Edits to a minibinder against a bacterial DUF3368 domain-containing protein

The target is a bacterial DUF3368 domain-containing protein.

Target sequence: MINQIIIADSSPLISLAIIEQLELLPRLYQRVLLPPAVWNEVTVQGLGLPGAEAVSQVKWLEIEAPLPMLLEPLLILVDHGEAEAIALAKSTPNPIVLLDDAQARRIAERLGIPRIGTLGILRRAKKAGLIAEMKGYIEQLRNNGIYIRSSK

Starting binder sequence: STVMEDILEILLIIIDFIQSKIDAGDLGTVKSKRFELIKNIKAGDLGGVYAGELLDARKELAKATTEKEYASVLKKVKETYLKALAEYEKLKNQ

Predicted starting complex, target first:
């Protein structure tokens, strides 16, 4: 756990913010990186939406840009935040990428990049004793219109 | 792996993705991504040996309008990328 650097996409980051569990990320991982596109999607484009304020106020997020030559072709396959997260992970030591989108997860898998989804974070947090159970958080996400596919 | 190996792996994924859209009859997606695909052919980045093949593929892709024409160009580009990746892998192991 302490040896991995997690790179977050917008959707799972907002999901964790909505359930007030953003702090699970620095408890589980060595560093938490955010690509510039993800920061912009959440804090600028998402200003006033649920979870955006919480993300804007955390002190432990590190903003790091991917290599442009890795980013540019990935934009053919996935959206901008996902492309930046995958590209950044490829140039980050000991990475894990926080992704919920099925296609983005498949692209990361083909590139040999470890990935985890929002439910995976909750499962890992429960196993580590950071939360007692998952059901309340899943219900909270559903009540906010967020339906996360199971990912192992 | 090197940055160039990573780029080639991404480009191969792109080729497979576009081919899957051709196979599904989704020419709309293929056409909508055509200019970005042409831009990312990377003719100059892989060196002189492959540049001629990739420049020709770019011209063919710019003219392509049918599934058969797109599939033909993608096959040539994929073959060139696989040769380049194999060459980079050999140099790394020296």
């Amino acid at each position: 756990m302490i040896n991995q650097i997690i790179i977050a996409d917008s959707s799972p980051l907002i999901s964790l913010a909505i359930i007030e569990q953003l702090e699970l990320l620095p408890r589980l991982y060595q560093r938490v990186l955010l690509p510039p596109a993800v920061w912009n999607e959440v804090t600028v484009q998402g200003l006033g939406l649920p979870g955006a304020e919480a993300v804007s106020q955390v002190k432990w997020l590190e903003i790091e840009a991917p290599l442009p030559m890795l980013l540019e072709p990935l934009l053919i396959l996935v959206d901008h935040g996902e492309a930046e997260a995958i590209a950044l992970a490829k140039s980050t030591p000991n990475p894990i990428v926080l992704l919920d989108d099925a296609q983005a997860r498949r692209i990361a898998e083909r590139l040999g990049i470890p990935r985890i989804g929002t439910l995976g974070i909750l499962r890992r947090a429960k196993k580590a004793g950071l939360i007692a159970e998952m059901k309340g958080y899943i219900e909270q996400l559903r009540n906010n219109g967020i339906y996360i596919r199971s990912s192992k | 792996s090197t940055v160039m190996e990573d780029i080639l792996e991404i480009l191969l994924i792109i080729i497979d993705f576009i081919q899957s859209k051709i196979d599904a009859g989704d020419l709309g997606t293929v056409k909508s991504k055509r200019f970005e695909l042409i831009k990312n052919i990377k003719a100059g980045d892989l060196g002189g040996v492959y540049a001629g093949e990739l420049l020709d593929a770019r011209k063919e892709l710019a003219k392509a309008t049918t599934e058969k024409e797109y599939a033909s160009v993608l096959k040539k580009v994929k073959e060139t990328y696989l040769k380049a990746l194999a060459e980079y892998e050999k140099l790394k192991n020296q």

All structures and binding outcomes here are computed predictions, with no experimental measurements behind them.

Trial 1 makes Q19L in helix 1 of the starting binder, the first baseline. Versus the baseline, the variant is predicted to be the weaker binder. Neither Gln19 nor Leu19 holds a steady contact with the target. Elsewhere, binder Lys33 loses its hydrogen bond to the backbone of target Ile76, and binder Glu36 and Asn40 part from target Ile76 and Pro73, respectively. These indirect losses may outweigh new contacts made by binder Glu9 and Arg34.

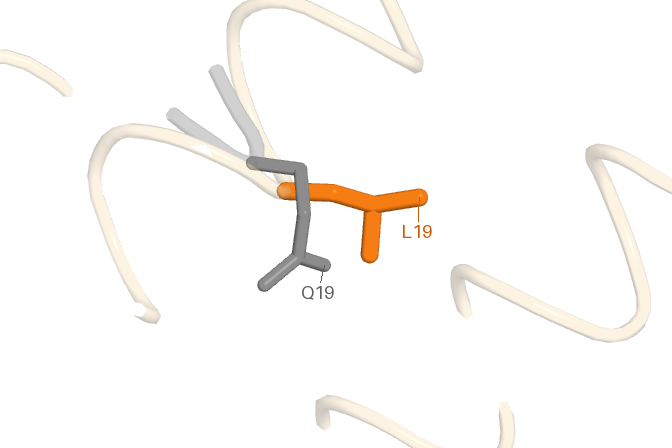
Q19L, with the old side chain gray and the new one orange; target residues, blue in close-ups, are too distant to appear here. Each close-up shows one of several predicted models, with close polar atoms joined by dashes; the text goes by what most predictions agree on, which may be fewer bonds.

Trial 2 makes I7M in helix 1. Given this edit, the variant is expected to roughly equal the baseline in binding. Branched isoleucine and flexible methionine both rest against target Met69, suggesting that either hydrophobic shape will serve. Among other changes, binder Glu9 gains a salt bridge to target Lys90, while binder Ile13 leaves target Leu77. The edit is not kept.

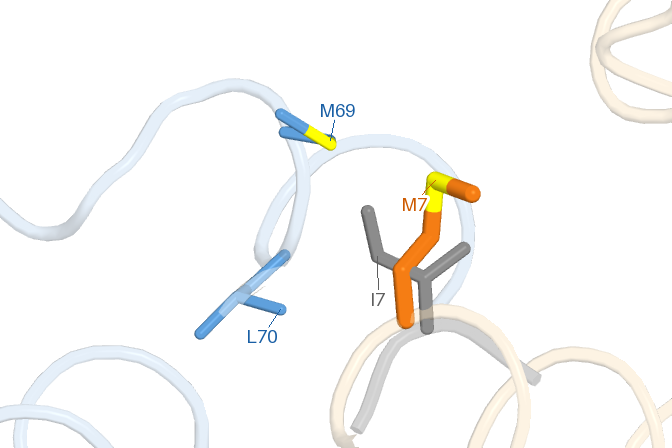
I7M with target Met69 and Leu70.

Trial 3 makes Y70K in helix 4. In silico, it should lower affinity sharply. Neither side chain engages the target, yet the binder shifts its pose, and its Lys33, Glu36 and Asn40 lose the same contacts as in trial 1. Replacing an aromatic ring with a charged chain may disturb the binder's own packing, although the contacts do not establish this.

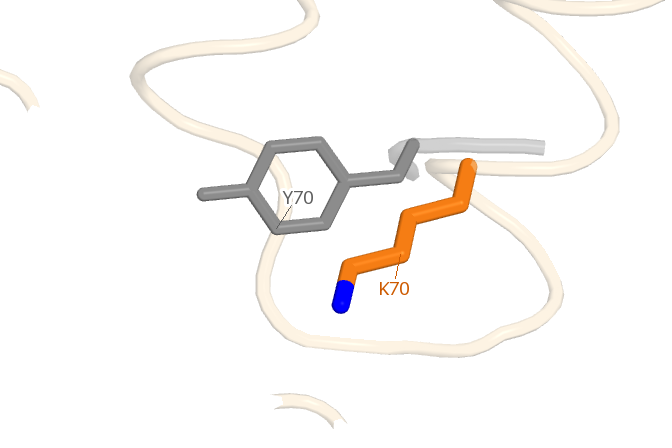
Y70K, with the old binder laid onto the new pose and no target residue nearby.

Trial 4 makes N40I in helix 2. The predicted result is poorer binding. Binder Asn40 lies against both Pro73 and Ile76 of the target, whereas Ile40 retains only Ile76. The branched side chain may fit less well beside the proline ring, despite being more hydrophobic.

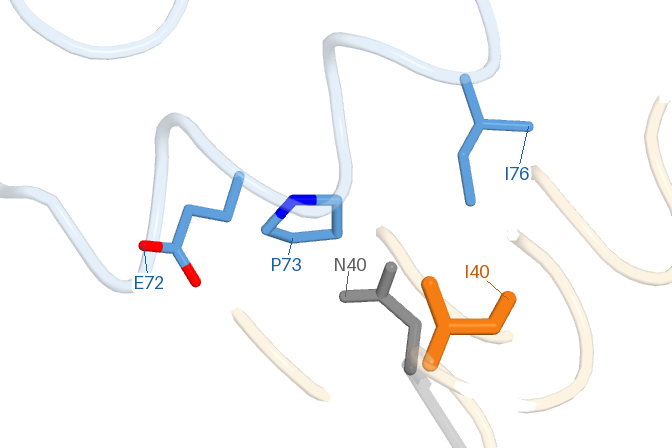
N40I with target Glu72, Pro73 and Ile76.

Trial 5 makes E36Q in helix 2. Modelled binding after this edit is far weaker. Binder Glu36 leans on target Ile76, but the similarly sized, neutral Gln36 finds no lasting partner. The pose changes, and despite new contacts elsewhere, the binder loses both the Lys33 hydrogen bond and the Asn40 packing. Glu36 has no salt bridge to the target, so its charge may instead help position helix 2.

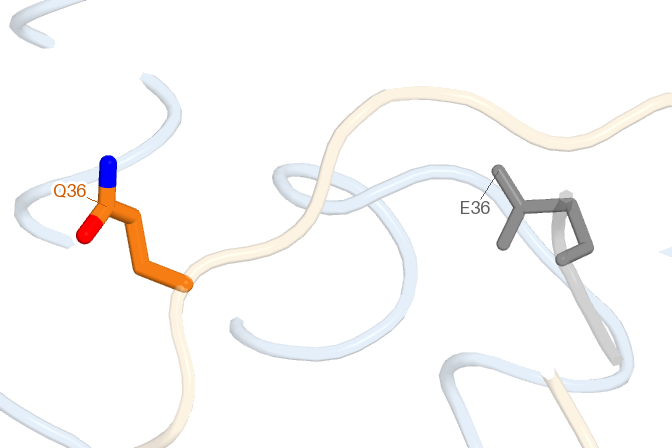
E36Q, with the old binder laid onto the new pose and no target residue in range.

Trial 6 makes I14V in helix 1. Versus the baseline, the variant is predicted to be the stronger binder. Valine is one carbon smaller but still reaches target Pro73, Ile76 and Leu77. Binder Leu11 now also meets target Pro73, and binder Glu9 forms a salt bridge with target Lys90. The smaller side chain may let the helix settle against this hydrophobic patch. The variant becomes the baseline.

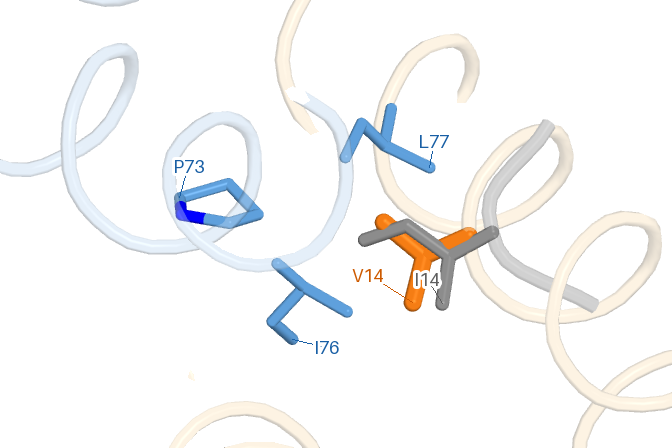
I14V with target Pro73, Ile76 and Leu77.

Trial 7 combines L8I and I18L in helix 1. Given these edits, the variant is expected to surpass the baseline in binding. Binder position 8 has no steady target contact before or after, and Leu18 gives up the faint touch of Ile18 on target Ile76. Binder Lys33 gains packing against Ile76, while binder Val3 and Val14 leave target Leu67 and Pro73, respectively. Subtle repacking of the binder is plausible, but neither edit can be credited alone. Both are carried forward.

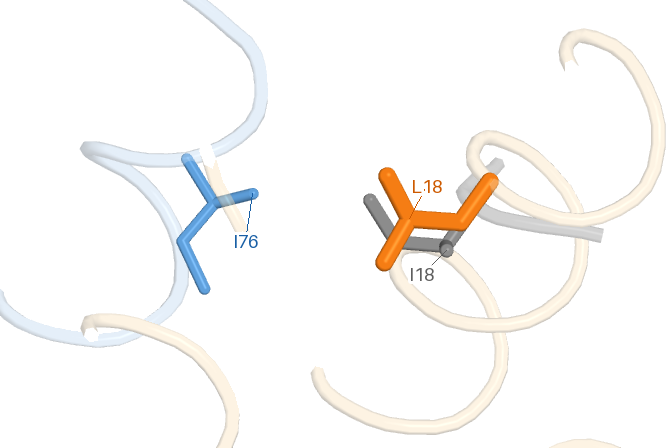
I18L with target Ile76.

Trial 8 combines M4I in helix 1 with A62K in helix 3. In silico, the pair should leave affinity essentially unaltered. Neither position steadily contacts the target in either form, consistent with a neutral result. The baseline stands.

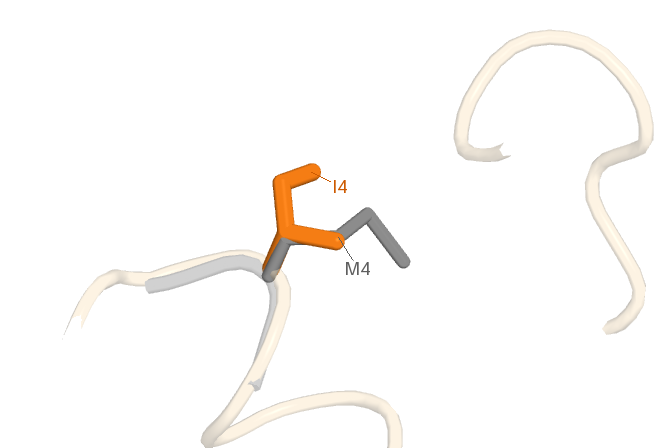
M4I, with no target residue close enough to draw.

Trial 9 combines D6S in helix 1 with N40H in helix 2. The computed result is much poorer binding. Binder Ser6 still touches target Lys90 but cannot form the salt bridge that Asp6 makes. Binder His40, like Asn40 in this baseline, lies against target Glu72 and Pro73. Elsewhere, binder Leu11 leaves Pro73 and binder Lys42 loses its salt bridge to Glu72. The missing charge pairs are a likely cause, but the effects of the two edits cannot be separated.

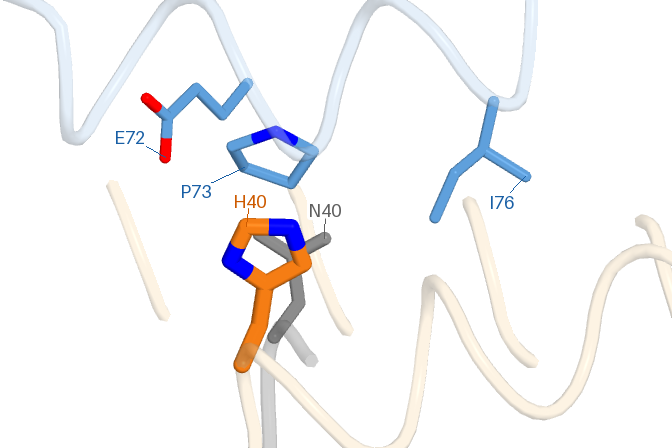
N40H with target Glu72, Pro73 and Ile76.

Trial 10 makes V14I, restoring the original helix 1 residue. Predicted binding after this edit is about the same. Binder Ile14 adds target Pro73 to the Ile76 and Leu77 contacts of Val14, but binder Ile10, Leu11 and Asn40 lose target Leu70, Pro73 and Glu72, respectively. Valine's earlier advantage therefore seems to depend on the surrounding sequence. Val14 stays.

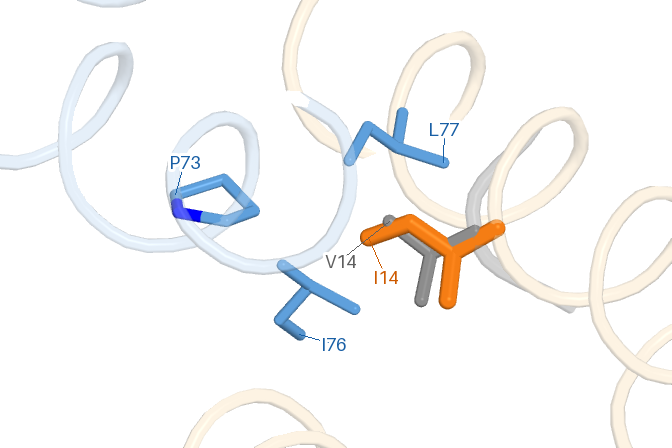
V14I with target Pro73, Ile76 and Leu77.

Trial 11 makes S20A in helix 1. Versus the baseline, the variant is predicted to bind about equally well. Alanine generally favors helices more than serine does, but neither residue has a stable target contact here. The edit is not kept.

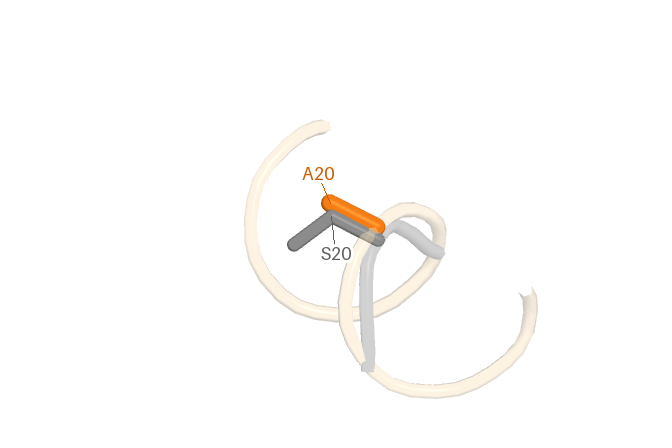
S20A, with no target residue nearby.

Trial 12 makes S32I in helix 2. Given this edit, the variant is expected to fall far short of the baseline in binding. Binder Ser32 has no regular target partner, and Ile32 only grazes target Leu75. The pose moves, and although helix 1 gains contacts, target Ile76 loses its hydrogen bond and packing with binder Lys33, along with its contact with binder Glu36. The added hydrophobic bulk may favor a less suitable placement of helix 2.

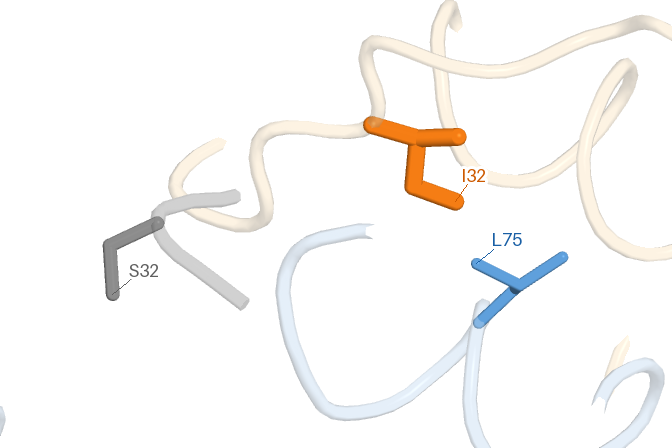
S32I with target Leu75, the old binder laid onto the new pose.

Trial 13 makes G28E in helix 2. In silico, it should have little effect on affinity. Neither glycine nor glutamate engages the target, so the added size and charge appear to be tolerated. The baseline is unchanged.

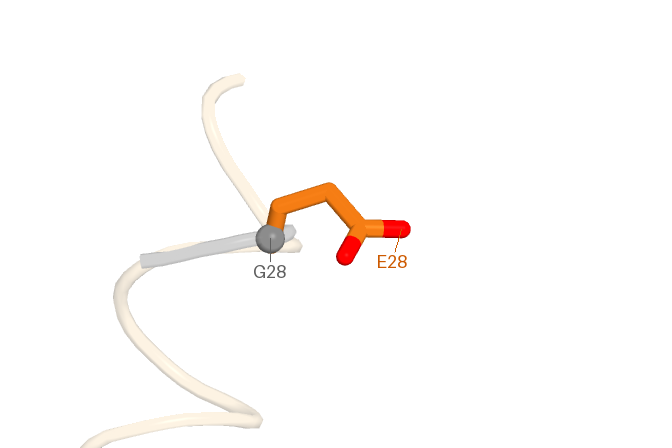
G28E, with no target residue in range.

Trial 14 combines I7M and S20A in helix 1. The prediction is that binding is largely unaffected. Binder Met7 takes over the contact of Ile7 with target Met69, and position 20 remains uninvolved. Binder Val3 gains target Leu67 and Leu70, and binder Met4 reaches Met69, without evident benefit. Neither edit is kept.

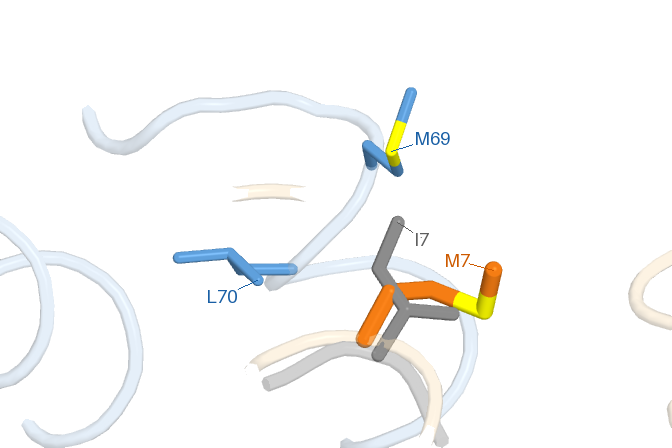
I7M with target Met69 and Leu70.

Trial 15 makes I7M alone, now on the baseline carrying L8I, I14V and I18L. Modelled binding after this edit is about the same. Contact with target Met69 persists, binder Val3 again gains target Leu67 and Leu70, and binder Val14 regains target Pro73. As in trial 2, methionine appears interchangeable with isoleucine, and Ile7 stays.

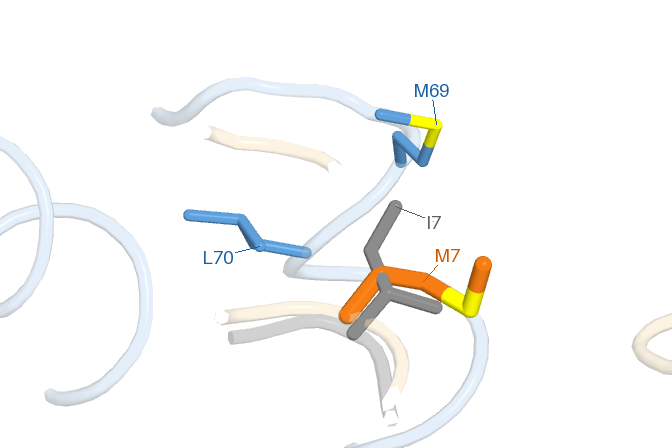
I7M beside target Met69 and Leu70.

The best design overall is that of trial 7, carrying L8I, I14V and I18L. It is predicted to bind better than the starting design, and its interface is modelled with confidence.

Final binder sequence: STVMEDIIEILLIVIDFLQSKIDAGDLGTVKSKRFELIKNIKAGDLGGVYAGELLDARKELAKATTEKEYASVLKKVKETYLKALAEYEKLKNQ

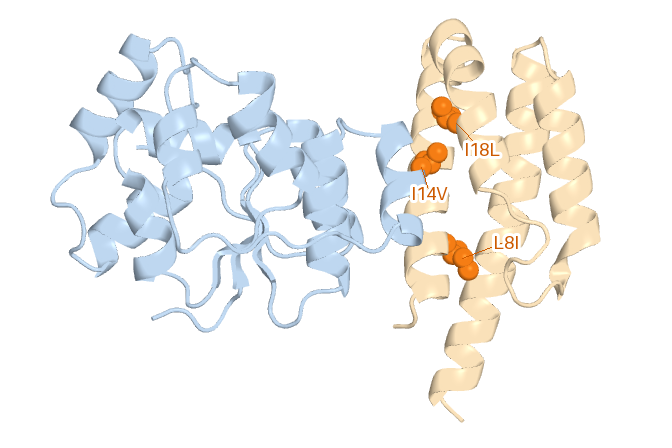
The final complex, with the target pale blue, the binder pale orange and side chains that differ from the start as orange spheres.

The predictions favor a binder with a hydrophobic face on helix 1. Binder Val3 and Ile7 cover target Met69, with methionine also acceptable at position 7. Binder Ile10 sits among target Leu70, Pro73, Leu74 and Leu111, and binder Leu11, Ile13, Val14 and Phe17 extend this face across target Pro73, Ile76, Leu77 and Leu111. At position 14, valine matches or betters isoleucine, depending on context. Complementary charges border the patch: binder Asp6, Asp16 and Lys42 pair with target Lys90, Arg110 and Glu72, respectively.

On binder helix 2, the predictions favor Lys33 donating a hydrogen bond to the backbone of target Ile76, glutamate at position 36, asparagine at 40 and a small serine at 32. They disfavor isoleucine at 32 or 40, glutamine at 36, and D6S combined with N40H. Away from the interface, some edits are tolerated, but Q19L and Y70K are disfavored, and both coincide with loss of the Lys33 and Glu36 contacts that the binder makes with target Ile76.